The target is histidine-containing phosphotransfer protein 2 from Arabidopsis thaliana.

Target sequence: MDALIAQLQRQFRDYTISLYQQGFLDDQFTELKKLQDDGSPDFVSEVLSLFFEDCVKLISNMARALDTTGTVDFSQVGASVHQLKGSSSSVGAKRVKTLCVSFKECCEAKNYEGCVRCLQQVDIEYKALKTKLQDMFNLEKQIIQAGGIVPQVDIN

Starting binder sequence: MSAAGHQALRDLLERLVDEIGLPRARQALRRIPGVTEKDIARALILYGRVFAEMDDNPALRRTRLRN

Predicted complex (target, then binder):
């Protein structure tokens, strides 16, 4: 049991560090985690749930705006990109946030093909992040179920 | 809570963060009758849109910090 806990803790630490190194997360996620306490044990999960709900809604809205037979409303797409950039910044979703910078430029240039490519990449990256975070939380759960303590991870 | 309510909560969060920092600002919001943890989570996401604006315009960040 102690050997299992230590192994799971090493896996969790290494996995968490890799998410920051690969740019899935930035320091804002660290700040978000600091807000969670015994009185709000699900706060991080709740914020992430709202973020992923925003991703689904905003991506759907942008896909419909880009899939029109008439003139594309780049102002509407740009507004959705701005909202997504803000939401991703709040949770530390660095890859999604960075894509939103490029996406905003495509909207301003009225670059239809660029907008479609950026939208496709946003869809890929938010789904990848969701899977990565689920795996991280599953490691936390395994540590707790084994009777261990989830370690703090020093990113810096 | 309504969209207008979440925006008002976001505005309050921003003012409190400037005065006492984010952890204490969140605790202050928790004391407001009828405000749930989900409401605070939504306000935090809305607050992050300010960070997106600041990242896009470094001059705006410096002006805000000086004020």
């Amino acid at each position: 049991m102690d050997a299992l806990i230590a192994q799971l803790q090493r896996q969790f630490r290494d996995y968490t560090i890799s998410l920051y190194q690969q740019g899935f997360l930035d320091d804002q996620f660290t700040e978000l985690k600091k807000l969670q306490d015994d009185g709000s044990p699900d706060f991080v999960s709740e914020v992430l749930s709202l973020f992923f709900e925003d991703c689904v809604k905003l991506i759907s809205n942008m896909a419909r705006a880009l899939d029109t037979t008439g003139t594309v409303d780049f102002s509407q797409v740009g507004a959705s990109v701005h909202q997504l950039k803000g939401s991703s910044s709040s949770v530390g979703a660095k890859r999604v946030k960075t894509l939103c910078v490029s996406f905003k430029e495509c909207c301003e240039a009225k670059n239809y093909e660029g907008c479609v490519r950026c939208l496709q990449q946003v869809d890929i990256e938010y789904k990848a992040l969701k899977t990565k975070l689920q795996d991280m939380f599953n490691l936390e759960k395994q540590i707790i179920q084994a009777g261990g303590i989830v370690p703090q991870v020093d990113i810096n | 809570m309504s969209a207008a309510g979440h925006q008002a909560l976001r505005d309050l969060l921003e003012r409190l963060v400037d005065e006492i920092g984010l952890p204490r600002a969140r605790q202050a919001l928790r004391r407001i009758p009828g405000v749930t943890e989900k409401d605070i989570a939504r306000a935090l996401i809305l607050y992050g849109r300010v960070f997106a604006e600041m990242d896009d315009n470094p001059a705006l960040r410096r002006t805000r910090l000086r004020n």

None of these binders was made or assayed, and all structures and outcomes are computed predictions.

## Round 1: L44T

Binder residue L44, in helix 3, lay against target F43 and made a backbone hydrogen bond with target S90. Introducing L44T decreased predicted affinity, so the starting design remained the parent, the best design so far and the basis for the next edit. The variant could not be placed reliably on the target. Threonine is shorter and more polar than leucine, and probably covered the aromatic ring poorly.

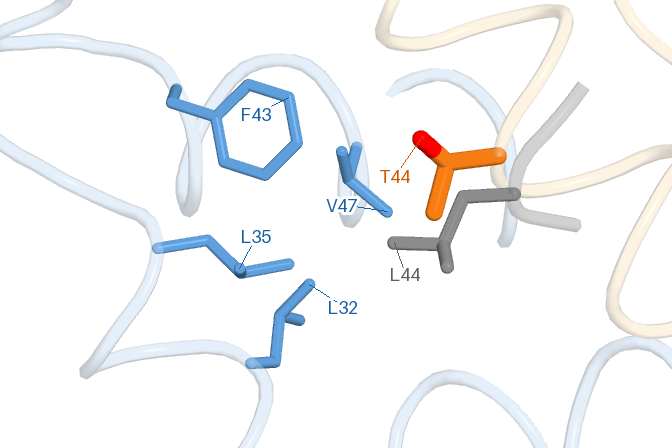
L44T near target L32, L35, F43 and V47, with the old side chain gray, the new one orange and target residues blue. Throughout, dashed lines are the polar contacts of just the one model drawn; only those that persist from model to model count as bonds in the text.

## Round 2: A52W

Further along helix 3, the binder's small A52 rested against target K85. After A52W, the binder was predicted to bind more loosely, and the edit was dropped. No dependable bound structure emerged, leaving the cause uncertain. The indole ring may have needed more room than this position offered.

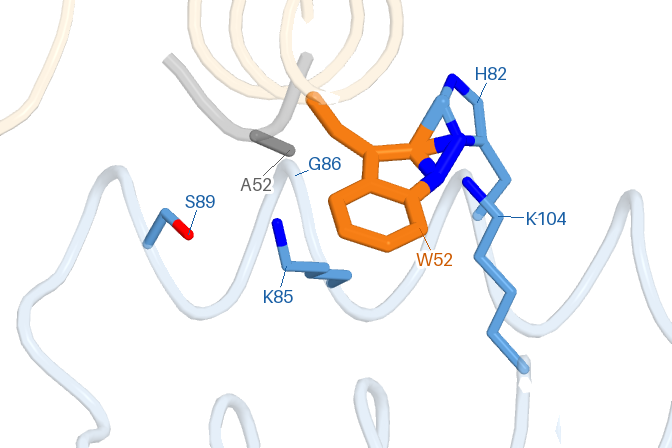
A52W beside target H82, K85, G86, S89 and K104.

## Round 3: A52V

The same alanine next to target K85 was changed to valine. In comparison to the parent, the binder carrying A52V showed essentially no change in predicted affinity. V52 kept the K85 contact and reached target H82, while binder F51 settled against target Q28. A small branched side chain apparently fitted, but the added contacts brought no clear benefit, and alanine stayed.

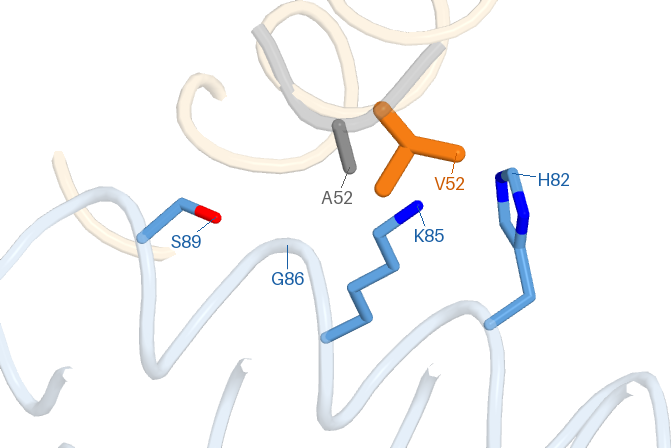
A52V with target H82, K85, G86 and S89.

## Round 4: A52Y

Tyrosine next replaced binder A52, opposite target K85. Per the model, A52Y probably impaired recognition of the target, and the parent was kept. As with tryptophan, the binding geometry was uncertain. Taken together, the variants suggested a size limit: position 52 accommodated alanine or valine, but not a large aromatic ring.

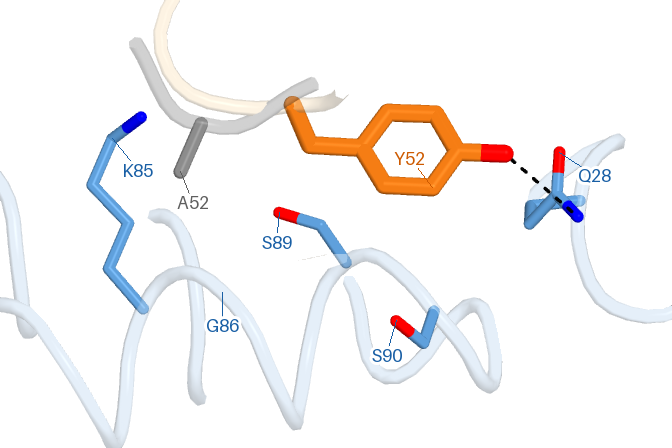
A52Y among target Q28, K85, G86, S89 and S90.

## Round 5: E53Q

Binder E53, in helix 3, only grazed target H82. With E53Q, predicted affinity was retained at about the parent's level. Glutamine made the same marginal contact, suggesting that the negative charge mattered little here. Elsewhere, binder D55 gained a salt bridge to target K97. The edit was not carried forward.

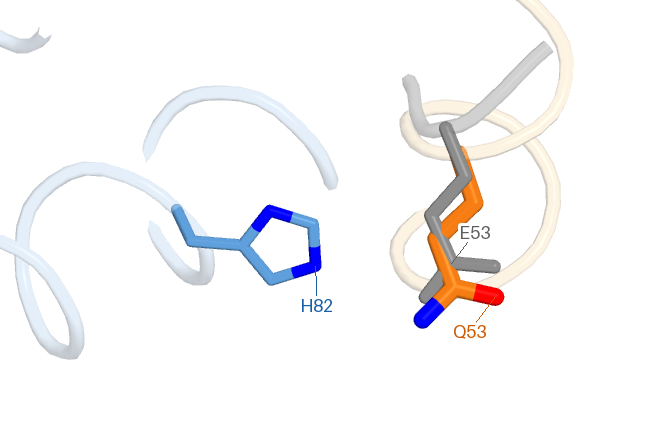
E53Q next to target H82.

## Round 6: R30L

In helix 2, binder R30 formed a salt bridge with D37 in a target loop. Introducing R30L sharply decreased predicted affinity, and arginine was kept. The model gave no trustworthy arrangement of the complex. Leucine offers neither a charge nor side-chain hydrogen bonds, which probably made it a poor partner for this polar loop.

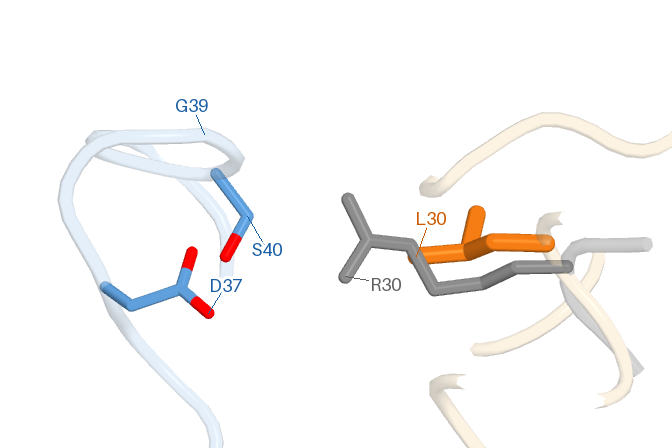
R30L with target D37, G39 and S40.

## Round 7: D56E

Binder D56, in helix 3, formed salt bridges with target K85 and K104. After D56E, the binder was expected to bind much as before. The longer glutamate lay against K85 and kept that salt bridge, but no longer paired with K104. Either acid seemed adequate for this lysine-rich patch, and the parent stayed unchanged.

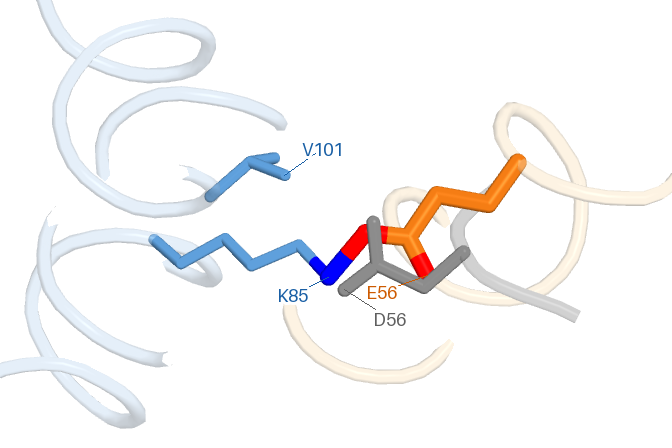
D56E near target K85 and V101, with the old binder superimposed on the new pose.

## Round 8: K38R, I45L and D55Q

Three helix 3 residues changed together. Beforehand, binder K38 touched target E46, I45 packed against target V47 and F51, and D55 brushed target K85. In comparison to the parent, the binder carrying K38R, I45L and D55Q showed a gain in predicted affinity and became the new parent.

R38 lay along target E46 and L50 and formed salt bridges with target E46 and E53. L45 kept the isoleucine's contacts and added target L50 and S87, while Q55 lightly touched target K97. Better charge pairing and fuller hydrophobic packing were both plausible causes, but no edit could be credited individually.

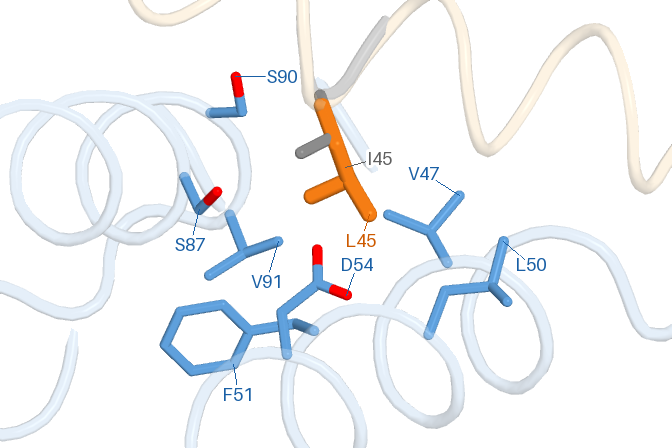
I45L among target V47, L50, F51, D54, S87, S90 and V91.

## Round 9: P23F, R38Y and L45T

Binder P23, in helix 2, rested on target L35. R38 paired with target E46 and E53, and L45 contacted target V47, L50, F51 and S87. Per the model, P23F, R38Y and L45T together probably left recognition intact. They were not adopted.

F23 still touched L35, and Y38 packed against target E46 and L50 without salt bridges. T45 exchanged the leucine's packing for a backbone hydrogen bond with S87. New contacts elsewhere, including binder F51 with target Q28 and binder Q55 with target S89, may have offset the losses.

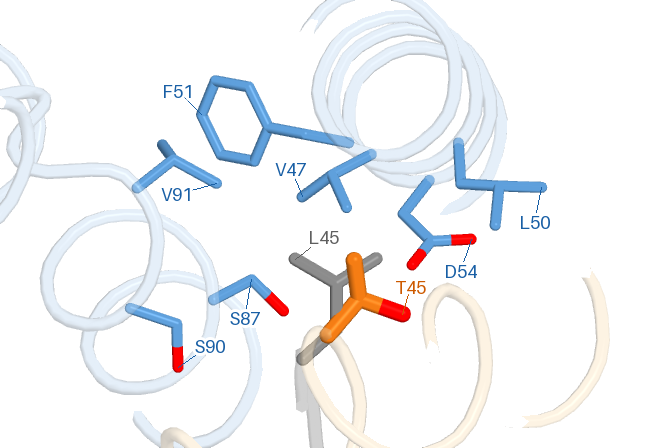
L45T, one of the combined edits, with target V47, L50, F51, D54, S87, S90 and V91.

## Round 10: L45T

L45T was then made alone, replacing the leucine seated against target V47, L50, F51 and S87. Predicted affinity was greatly diminished versus the parent, and leucine stayed. No reliable complex was obtained. A small polar residue probably served this largely hydrophobic patch poorly. The accompanying edits in round 9 apparently compensated, although the contacts did not establish how.

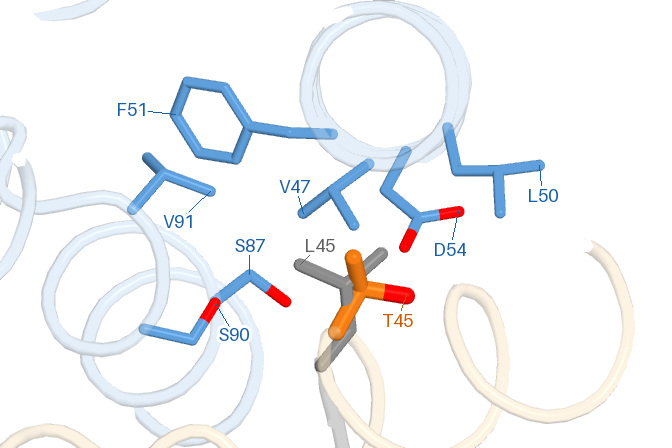
L45T alone, with target V47, L50, F51, D54, S87, S90 and V91.

## Round 11: F51I

The binder's own F51, in helix 3, made only glancing contact with target Q28. Introducing F51I greatly increased predicted affinity, and this variant became the parent. I51 packed against target Q28 and S89, and binder Q55 gained a hydrogen bond to target K97. The compact, branched side chain probably matched this surface better than the flat ring, showing how a smaller residue can make fuller contact.

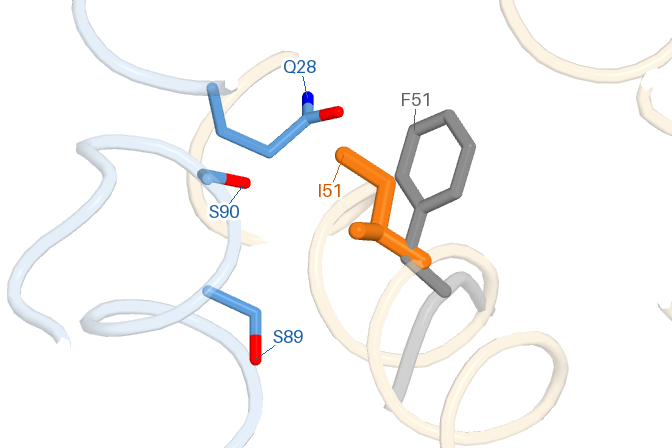
F51I beside target Q28, S89 and S90.

## Round 12: R49D

In the parent, R49 of binder helix 3 leaned on target H82. After the charge reversal R49D, the binder was predicted to bind tighter, and the edit was carried forward. D49 only skimmed target H82 and G86, so direct contacts did not explain the gain. One possibility was that a short acid suited the neighborhood of target K85 better than a long, positive side chain.

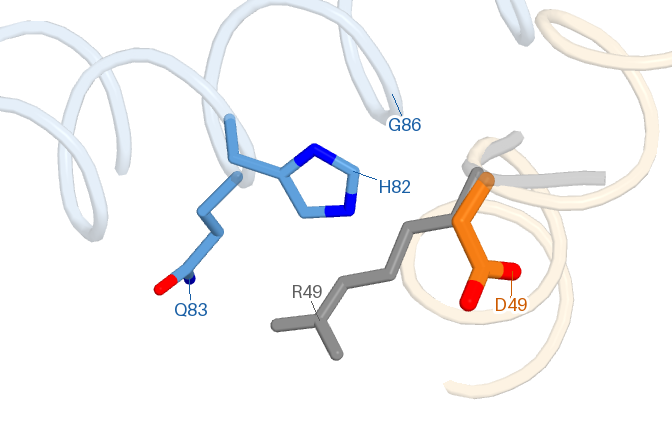
R49D with target H82, Q83 and G86.

## Round 13: P23R

Binder P23, which sat against target L35, was changed to arginine. In comparison to the parent, the binder carrying P23R showed no appreciable change in predicted affinity. R23 scarcely reached target K34 and L35, and the backbone hydrogen bond between binder G48 and target S90 disappeared. The packing at position 23 seemed to contribute little, and proline remained.

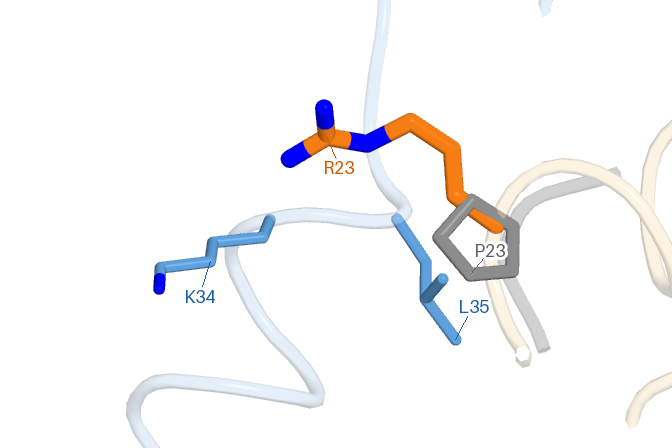
P23R near target K34 and L35.

## Round 14: R42Q

Binder R42, in helix 3, lay across target L50 and formed a salt bridge with target D54. Per the model, R42Q probably left recognition intact. Q42 made only faint contact with those residues, while binder A52 regained its packing against target K85. The salt bridge may have been worth little, as is common where water competes for the charges. The parent was kept.

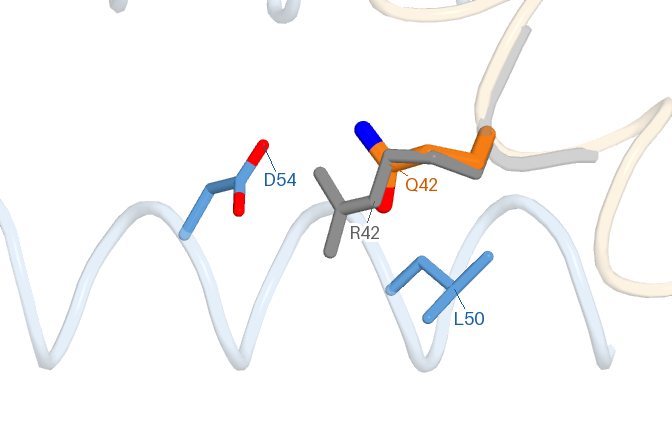
R42Q beside target L50 and D54.

## Round 15: A41N

Binder A41, in helix 3, nestled against target E46 and V47. With A41N, predicted affinity stayed near that of the parent. N41 contacted target F43 and V47, and binder R42 gained a salt bridge to target E53, but binder R30 lost its links to target D37 and G39. Gains and losses may have cancelled, and the edit was set aside.

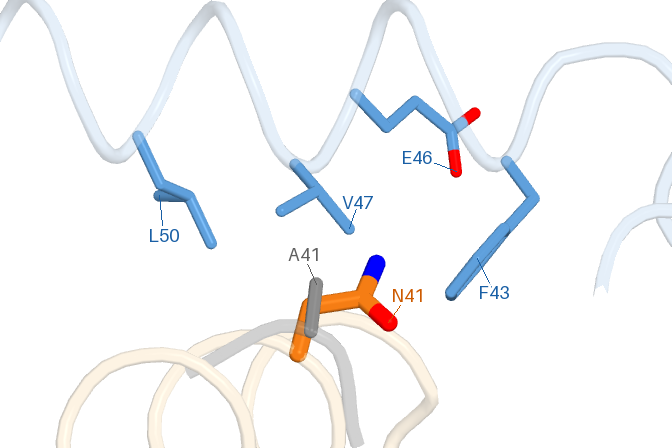
A41N among target F43, E46, V47 and L50.

## Round 16: R26V

Binder R26, in helix 2, packed against target L35 and F43 and hydrogen-bonded to target S40 and the L35 backbone. Introducing R26V increased predicted affinity, giving a new parent.

V26 kept only the packing against L35. Binder R30 left target D37 and G39 and took over the hydrogen bonds to S40 and the L35 backbone. Valine may have supplied the nonpolar contact without the cost of immobilizing a long side chain, while the neighboring arginine satisfied the polar groups.

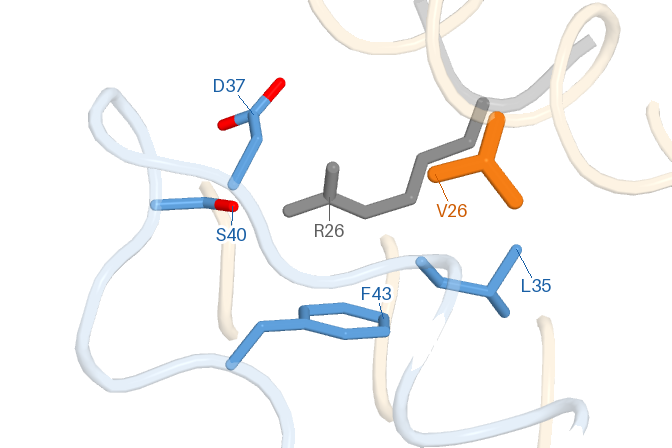
R26V with target L35, D37, S40 and F43.

## Round 17: Q27N, R38Y and I51T

Binder Q27, in helix 2, hydrogen-bonded to target D37. R38 paired with target E46 and E53, and I51 contacted target Q28, S89 and S90. After Q27N, R38Y and I51T, the binder was expected to bind more loosely, and the parent was retained.

The shorter N27 hardly reached D37, Y38 kept only its contact with target L50, and T51 lost touch with S90. Any of these losses could have contributed, since none of the edits was made alone.

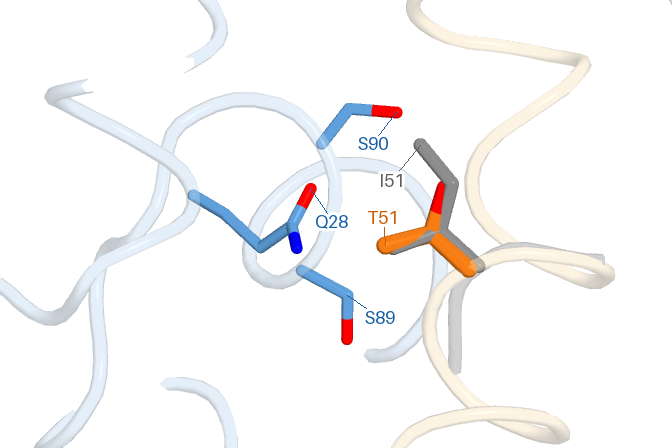
I51T beside target Q28, S89 and S90.

## What the target wants from a binder

The best design came from round 16 and was predicted to be far better than the start. It carried R26V, K38R, I45L, R49D, F51I and D55Q.

Final binder sequence: MSAAGHQALRDLLERLVDEIGLPRAVQALRRIPGVTERDIARALLLYGDVIAEMQDNPALRRTRLRN

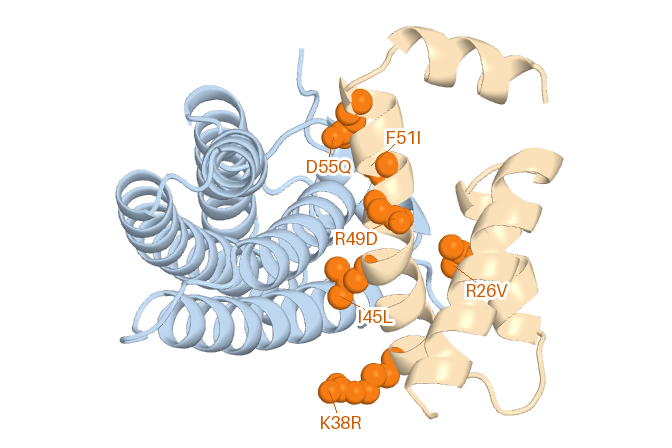
The final complex, with the target pale blue, the binder pale orange and side chains that differ from the start as orange spheres.

The predictions favored a hydrophobic center on binder helix 3, with L44 against target F43 and L45 against target V47, L50 and F51. They strongly preferred isoleucine to phenylalanine at binder position 51, facing target Q28, S89 and S90, and also preferred aspartate to arginine at 49. On helix 2, they favored valine at 26 against target L35, with arginine at 30 supplying hydrogen bonds.

Complementary charges flanked this center, with binder R38 near target E46 and E53, and binder D56 near target K85 and K97, although their separate contributions were not established. Binder positions 23, 41, 42 and 53 tolerated the single edits tried. The predictions argued against threonine as a lone edit at 44 or 45, leucine at 30, and large aromatic rings at 52, where a small side chain sufficed.